The target is an archaeal Rieske domain-containing protein, or possibly one domain of it: MTWKKIAEKGEVIAGKGKAFKIEGKQIAIFNQDGYHAIDDLCVHQDGSIAPGKLDGDIVECPLHFWHYNIKTGELTDYLKDVKLETYKVEARDDGIYVDV

The starting design is a minibinder of 93 residues: SEYERIYRRIRRALERMFREARHDPRAQRVLRKHGLTALRMFERYREDGAIPLRALDSIIRDFARDARRVGMGSSPELRRFLRLARRARRLMR

The two are predicted to dock like this:
Amino acid sequence: MTWKKIAEKGEVIAGKGKAFKIEGKQIAIFNQDGYHAIDDLCVHQDGSIAPGKLDGDIVECPLHFWHYNIKTGELTDYLKDVKLETYKVEARDDGIYVDV
Amino acid sequence: SEYERIYRRIRRALERMFREARHDPRAQRVLRKHGLTALRMFERYREDGAIPLRALDSIIRDFARDARRVGMGSSPELRRFLRLARRARRLMR
């Protein structure tokens, strides 16, 4: 695991998420009470989660309305024991970094 | 409304499928993954009047395929669900 710059400061608007591709992964970064990072592809049919509506810690996938906790990666409905990988994320002077 | 009546019948068909599958974890997973997802999309359309239609078509197709794979192909409730889903879909824009 190594820290890599994934985004510029300000690139992820407060209350929103944005998807990035890094190290062969597609990662959603959310700016909601700090920065949070999870795998971007919904387990159901690989829809991008990043543009989904946020309500507190819960993001709604825009394709089929599956709900994930952005801090834990857990799917909160439909199936039990489904979790997206999470990543440590830091805001630094020159950008947003993830530990991938 | 016509849509509301169809929606309630879709929900009931899915509930009956869950009862049919109550001892079959593989079938239950398919019902949750695709059936509940489709029902939620029908509910969102009822609430908002718009949903991603291609995503709905895809989940209905996957539900039909995967339900058959787990042994629900002869279920009258699956057939009813799919018939009602097509009717509801025709009422969408």
């Amino acid at each position: 695991m190594t820290w890599k710059k994934i985004a510029e400061k300000g690139e992820v608007i407060a209350g929103k998420g944005k998807a990035f591709k890094i190290e062969g992964k597609q990662i959603a970064i959310f700016n909601q009470d700090g920065y949070h990072a999870i795998d971007d592809l919904c387990v159901h049919q690989d829809g991008s989660i990043a543009p989904g509506k946020l309500d507190g810690d819960i993001v709604e996938c825009p394709l089929h309305f599956w709900h994930y906790n952005i801090k834990t990666g857990e799917l909160t409905d439909y199936l039990k024991d489904v979790k997206l990988e999470t990543y440590k994320v830091e805001a630094r002077d020159d950008g947003i970094y993830v530990d991938v | 409304s016509e849509y509301e009546r169809i929606y309630r019948r879709i929900r009931r068909a899915l509930e009956r499928m869950f009862r049919e599958a109550r001892h079959d974890p593989r079938a239950q997973r398919v019902l949750r993954k695709h059936g509940l997802t489709a029902l939620r999309m029908f509910e969102r359309y009822r609430e908002d009047g718009a949903i991603p239609l291609r995503a709905l078509d895809s989940i209905i197709r996957d539900f039909a395929r995967d339900a058959r794979r787990v042994g629900m192909g002869s279920s009258p409730e699956l057939r009813r669900f799919l018939r009602l889903a097509r009717r509801a879909r025709r009422l969408m824009r």

The site combines strand and loop residues of the target. The strands supply Glu60, Phe65 and Trp66, while the loops supply His44, Gln45, Leu63, His64, Tyr78 and Leu79, giving a surface rich in rings and nonpolar side chains.

The binder's second helix runs from the target's Tyr78 and Leu79, past His44 and Trp66, to Phe65 and Glu60. A binder loop then covers the target's Leu63 and Phe65, and the third helix returns along His64, His44 and Gln45. All structures and binding outcomes here come from building and scoring computer models, not from measurement. Each variant is made from the best design so far, the incumbent, and compared with it.

## Valine at 33

With valine in place of the binder's Lys33, the design is less likely to bind, by the model. The lysine, in the second helix, lies against the target's His44, Trp66 and Leu79 and makes a backbone hydrogen bond to His44. The variant cannot be placed reliably, so the contacts do not reveal what valine disturbs.

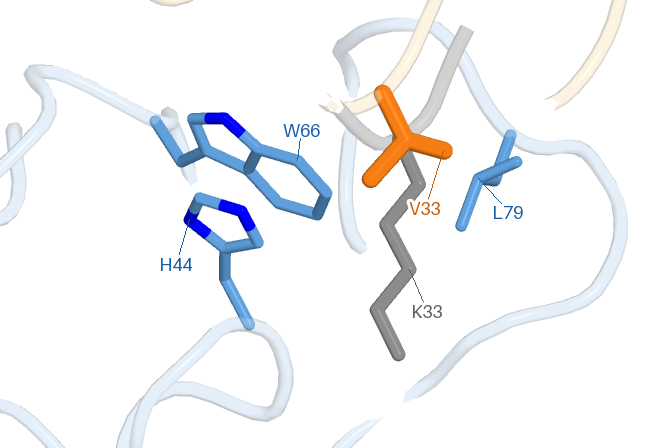
Valine (orange) in place of the binder's Lys33 (gray), with the target's His44, Trp66 and Leu79 in blue. The close-ups each come from a single predicted structure, whose polar contacts are dashed; only those that persist from model to model count as bonds in the text.

## Leucine at 41, valine at 44

Leucine in place of Met41 and valine in place of Arg44 together bring a large predicted loss. In the incumbent's second helix, Met41 rests on the target's His64 and Phe65, while Arg44 touches Phe65 and forms a salt bridge with Glu60. The variant has no dependable binding mode. Valine cannot form that salt bridge, but the cost of each edit is unresolved.

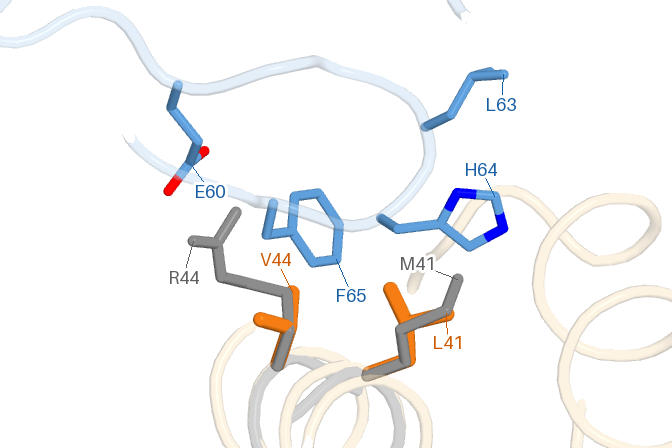
Leucine and valine in place of Met41 and Arg44, overlaid on the earlier pose beside the target's Glu60, Leu63, His64 and Phe65.

## Asparagine at 55

Asparagine in place of Ala55 is disfavored by the calculation. This third-helix alanine sits against the target's Leu63 and His64, with a backbone hydrogen bond to the latter. So close an approach may leave little room for a larger polar group, although the variant's placement is uncertain.

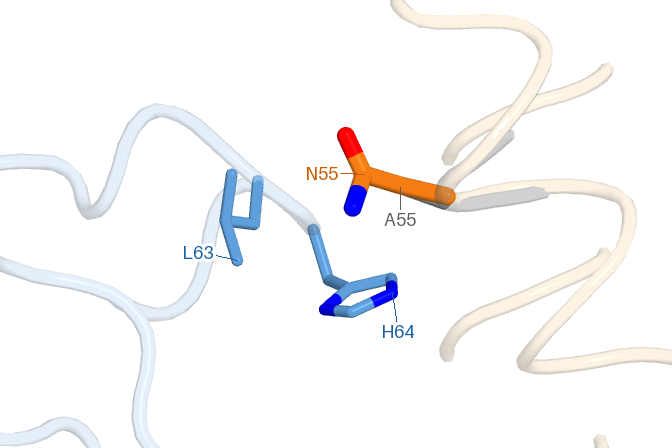
Asparagine in place of Ala55, near the target's Leu63 and His64.

## Threonine at 62

Threonine in place of Asp62 is predicted to be helpful. From the binder's third helix, both residues hydrogen-bond to the target's Gln45, so the contact alone does not explain the gain. A neutral hydroxyl may be cheaper to withdraw from water than a carboxylate when the partner is an uncharged amide. This variant becomes the incumbent.

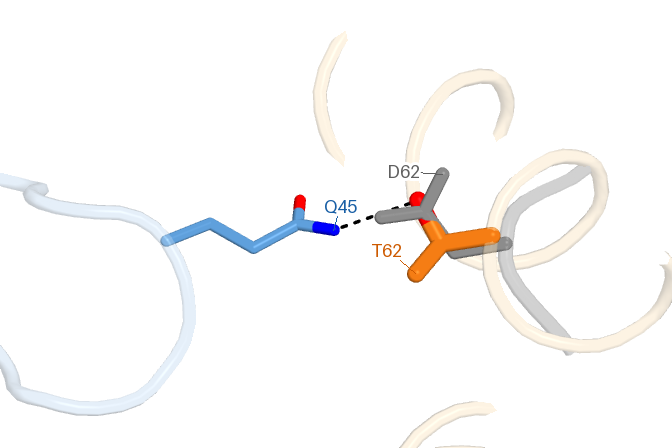
Threonine in place of Asp62, beside the target's Gln45.

## Leucine at 32

A variant with leucine in place of Arg32 is far inferior by the score. The arginine, in the second helix, only grazes the target's Tyr78 and Leu79, yet its replacement leaves the model without a convincing complex. Such light contact does not account for so large an effect.

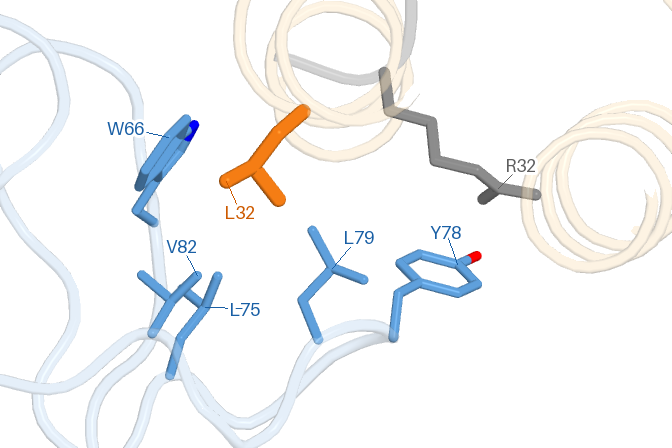
Leucine in place of Arg32, with the target's Trp66, Tyr78, Leu79 and their neighbors.

## Glutamine at 47, aspartate at 62

Glutamine in place of Glu47, combined with aspartate in place of Thr62, gives a predicted loss. Binder position 47, in the second helix, has no lasting contact with the target in either form, and position 62 keeps its hydrogen bond to the target's Gln45. The earlier comparison at 62 suggests that restoring aspartate contributes to the loss. Thr62 stays.

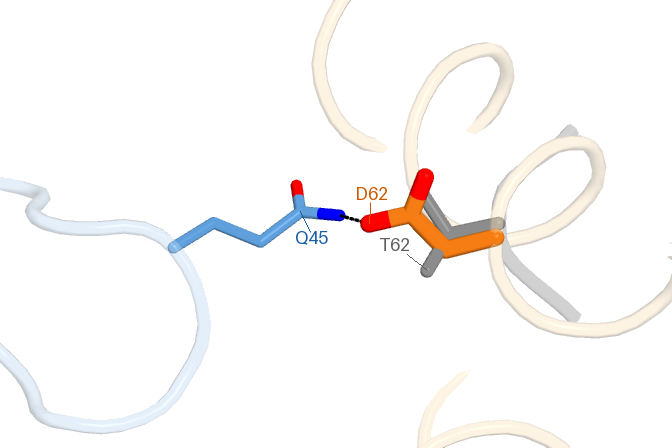
Aspartate in place of Thr62, beside the target's Gln45.

## Phenylalanine at 40

Phenylalanine in place of Arg40 is strongly disfavored by the calculation. The arginine reaches from the second helix to lie against the target's Tyr78. Two aromatic rings can pair well, but no reliable arrangement emerges here. The tyrosine may be better served by a long, flexible side chain with a positive tip.

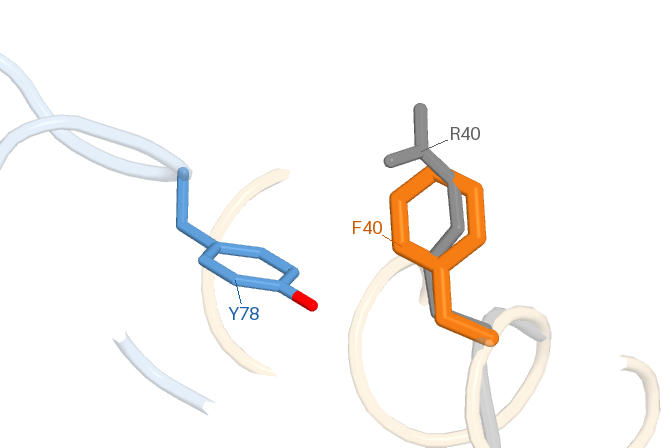
Phenylalanine in place of Arg40, overlaid on the earlier pose next to the target's Tyr78.

## Valine at 37, glutamine at 62

With valine in place of Thr37 and glutamine in place of Thr62, the design is much less likely to bind, by the model. Thr37, in the second helix, nestles among the target's His44, His64 and Tyr78 and hydrogen-bonds to Trp66, while Thr62 bonds to the target's Gln45. Valine has threonine's shape without its hydroxyl, a plausible liability. The variant's geometry is uncertain, however, and neither edit is isolated.

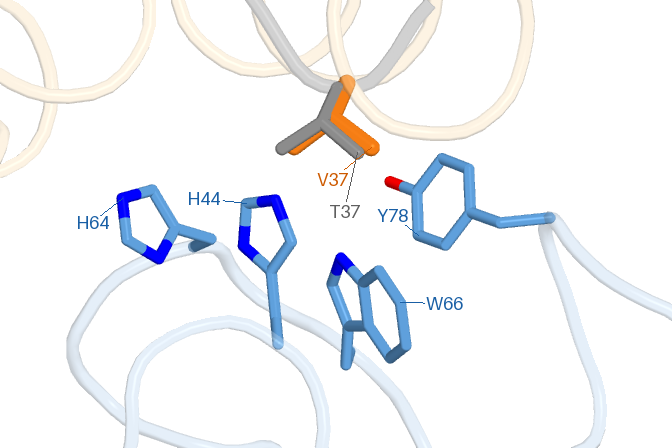
Valine in place of Thr37, among the target's His44, His64, Trp66 and Tyr78.

## Leucine at 40, glutamine at 58

Leucine in place of Arg40 with glutamine in place of Ser58 is predicted to be very harmful. The incumbent meets the target's Tyr78 with the arginine and hydrogen-bonds to Gln45 with the third-helix serine. The variant finds no trustworthy placement. Shortening one side chain or lengthening the other could each spoil the fit.

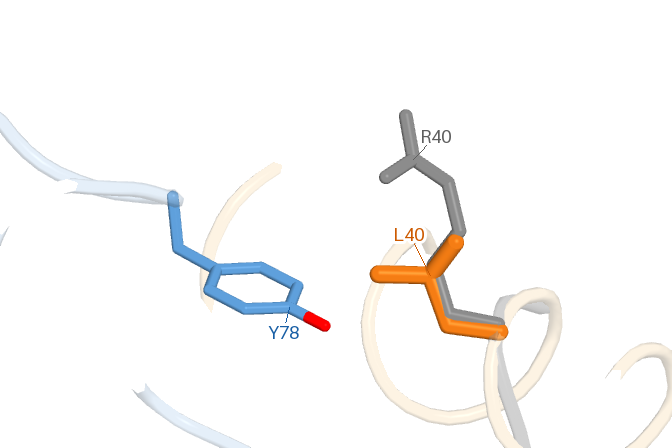
Leucine in place of Arg40, overlaid on the earlier pose beside the target's Tyr78.

## Valine at 33, alongside Thr62

Valine in place of Lys33, now in the binder carrying Thr62, is again inferior by the score. This time the contacts can be read: the backbone hydrogen bond to the target's His44 survives, as does packing against Trp66 and Leu79, but packing against His44 disappears. That need not be the cause, since valine branches next to the backbone and may simply sit poorly in this part of the helix.

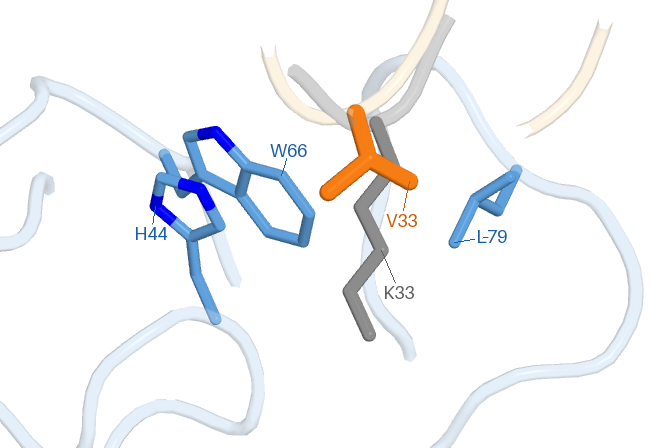
Valine in place of Lys33, facing the target's His44, Trp66 and Leu79.

## Arginine at 41

A large predicted loss follows from arginine in place of Met41. Methionine lays a flexible, nonpolar chain across the target's His64 and Phe65, whereas the arginine variant has no well-defined complex. Arginine has ample reach, but probably brings charge into a spot that prefers an uncharged surface.

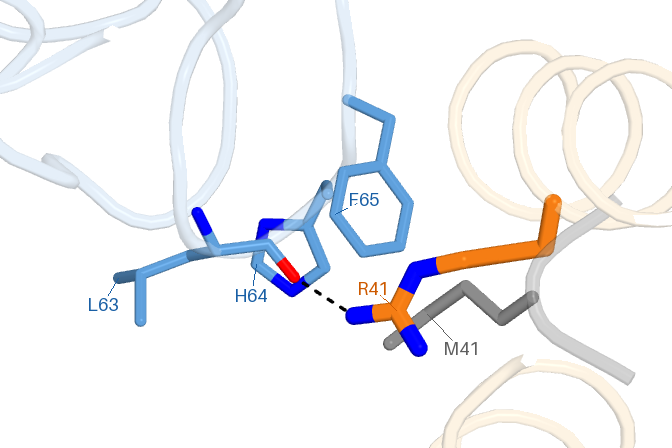
Arginine in place of Met41, near the target's Leu63, His64 and Phe65.

## Serine at 41

Serine in place of Met41 is also heavily disfavored by the calculation. No secure placement is found, and serine is probably too short to cover the target's His64 and Phe65. Taken with arginine and the earlier paired leucine edit, this suggests that the position depends on methionine's combination of length, pliability and nonpolar character.

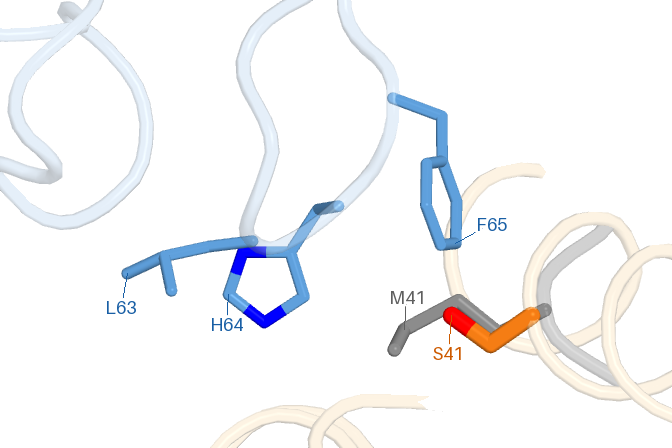
Serine in place of Met41, with the target's Leu63, His64 and Phe65.

## Lysine at 44

Lysine in place of Arg44 makes the design less likely to bind, by the model. The lysine preserves both the salt bridge to the target's Glu60 and the contact with Phe65, but its charge comes close to the target's Lys53. Repulsion there may offset some of the attraction, so even a charge-conserving edit has to be judged against its neighbors.

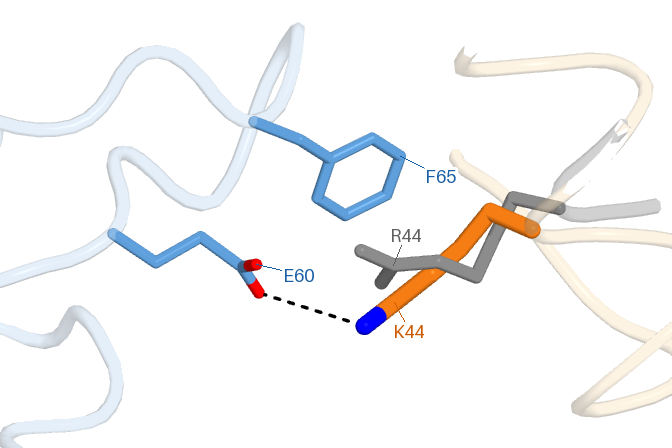
Lysine in place of Arg44, beside the target's Glu60 and Phe65.

## Methionine at 37

Methionine in place of Thr37 is far inferior by the score. Threonine fits between the target's His44, His64 and Tyr78 while hydrogen-bonding to Trp66, and the variant cannot be positioned with confidence. Both replacements tried here lack a hydroxyl, which points to that bond as important, and methionine's bulk may also crowd the rings.

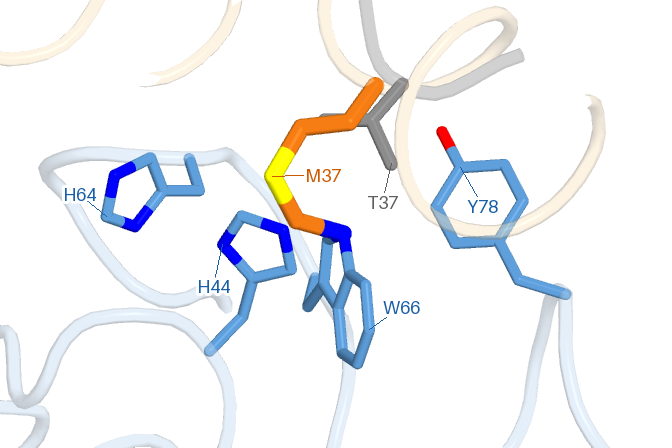
Methionine in place of Thr37, among the target's His44, His64, Trp66 and Tyr78.

## Aspartate at 36

Aspartate in place of Leu36 is predicted to be harmless, with no clear gain. Either side chain touches the target's Tyr78 from the second helix. Tolerance of such different chemistry suggests a peripheral contact, perhaps partly open to water. The incumbent keeps Leu36.

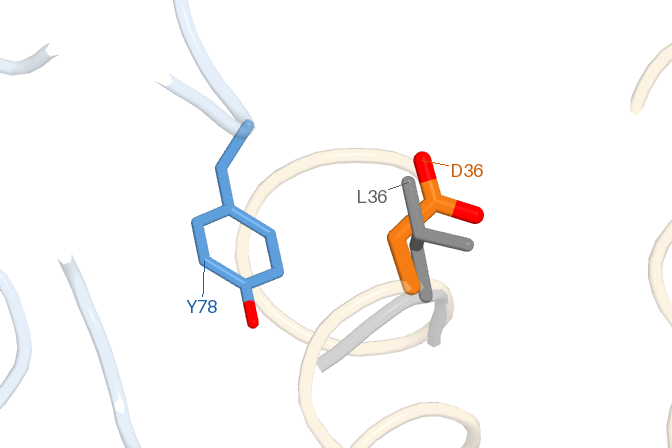
Aspartate in place of Leu36, next to the target's Tyr78.

## Valine at 59

Valine in place of Ile59 produces a large predicted gain. Both residues press against the target's His44 and His64 from the third helix, so no new partner explains the result. Being one carbon smaller may let valine settle more comfortably against the two histidines. Val59 joins Thr62 in the new incumbent.

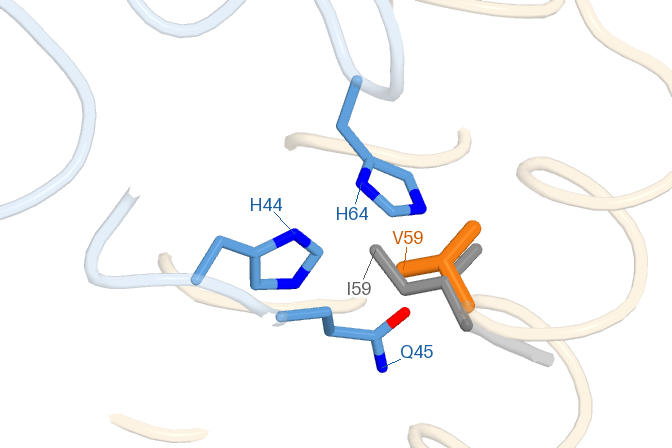
Valine in place of Ile59, with the target's His44, Gln45 and His64.

## Alanine at 33, isoleucine at 92

Alanine in place of Lys33, together with isoleucine in place of Met92, is favored by the calculation. Alanine retains the backbone hydrogen bond to the target's His44 and the packing against Trp66 and Leu79, and the binder's Arg32 gains a hydrogen bond to the backbone of the target's Tyr78. Like valine, alanine gives up packing against His44, so its small size and ease in a helix may be what sets it apart.

Binder position 92 lies in a loop and makes no persistent target contact before or after. Alanine is thus the likelier contributor, though no variant separates the two. Both edits are carried forward.

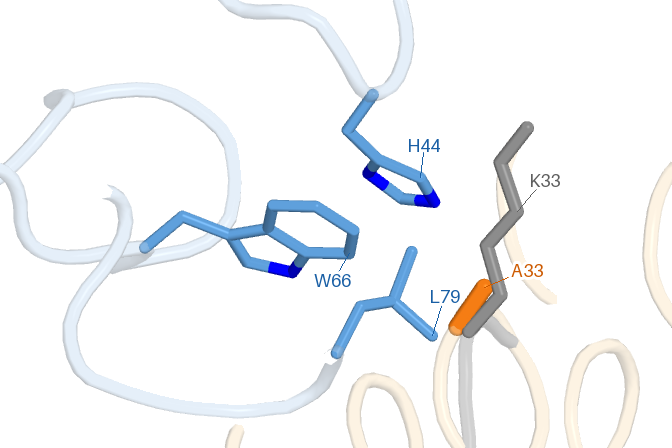
Alanine in place of Lys33, facing the target's His44, Trp66 and Leu79.

## Arginine at 33, aspartate at 62

Arginine in place of Ala33 and aspartate in place of Thr62 are jointly predicted to be very harmful. Arginine adds hydrogen bonds to the backbone of the target's Val43 and His44 and lies against His44 and Trp66, but loses touch with Leu79. Aspartate still bonds to the target's Gln45. Since aspartate is already disfavored at 62, the loss cannot be assigned to arginine alone, but the added hydrogen bonds do not rescue the pair.

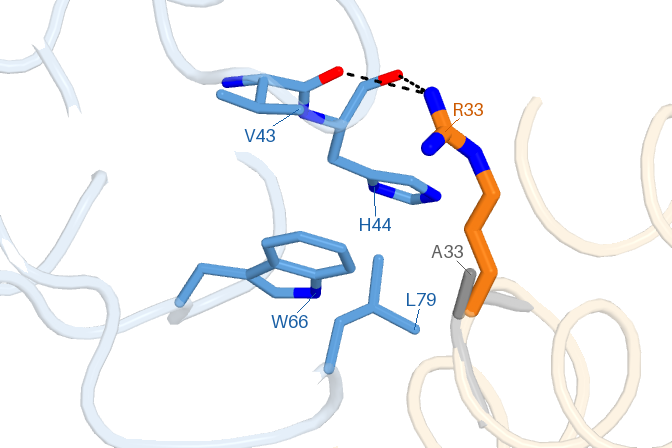
Arginine in place of Ala33, with the target's Val43, His44, Trp66 and Leu79.

## Aspartate at 52

With aspartate in place of Pro52, the design is far less likely to bind, by the model. The proline, in the loop between the second and third helices, rests on the target's Leu63 and Phe65. The variant yields no reliable complex. Aspartate may both loosen the loop and present a charge to a nonpolar patch.

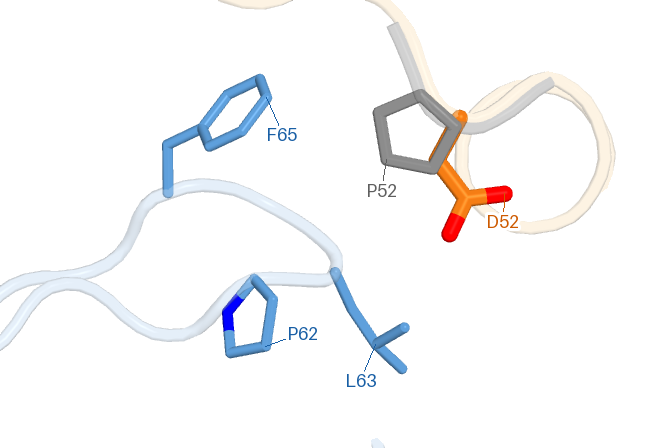
Aspartate in place of Pro52, overlaid on the earlier pose near the target's Pro62, Leu63 and Phe65.

## The resulting design

The best design overall is: SEYERIYRRIRRALERMFREARHDPRAQRVLRAHGLTALRMFERYREDGAIPLRALDSVIRTFARDARRVGMGSSPELRRFLRLARRARRLIR

It carries alanine in place of Lys33, valine in place of Ile59, threonine in place of Asp62 and isoleucine in place of Met92. It is far superior to the starting design by the score, and its interface is predicted with confidence.

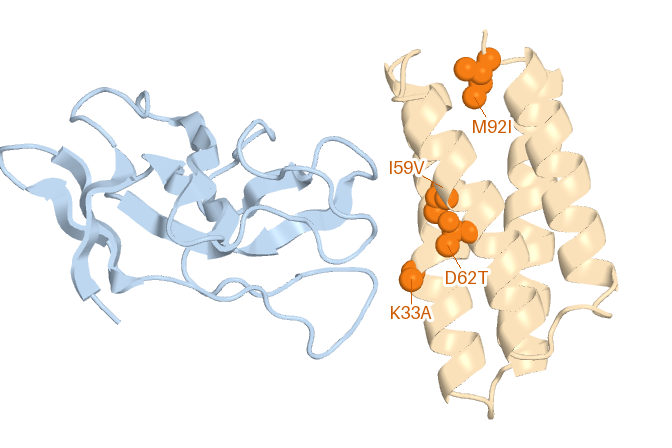
The whole final complex, with the target in pale blue, the binder in pale orange and the side chains that differ from the start as orange spheres.

## What the target wants

The predictions favor compact binder side chains around the target's His44 and His64: alanine at 55, valine at 59 and, on the evidence of a paired edit, alanine at 33. They favor threonine at 37 for its hydrogen bond to the target's Trp66, and neutral threonine at 62, alongside Ser58, facing Gln45. Methionine at 41 and proline at 52 supply nonpolar cover for the target's stretch from Leu63 to Phe65. Arginine is preferred at 32 and 40, beside the target's Tyr78, and at 44, opposite Glu60, while position 36 accepts either leucine or aspartate.

The calculations argue against valine at 33, methionine at 37, arginine or serine at 41, asparagine at 55 and aspartate at 52 or 62. They also disfavor nonpolar replacements for the three arginines, and even lysine at 44. The predicted gains come from smaller or uncharged side chains that keep the existing hydrogen bonds and most of the packing.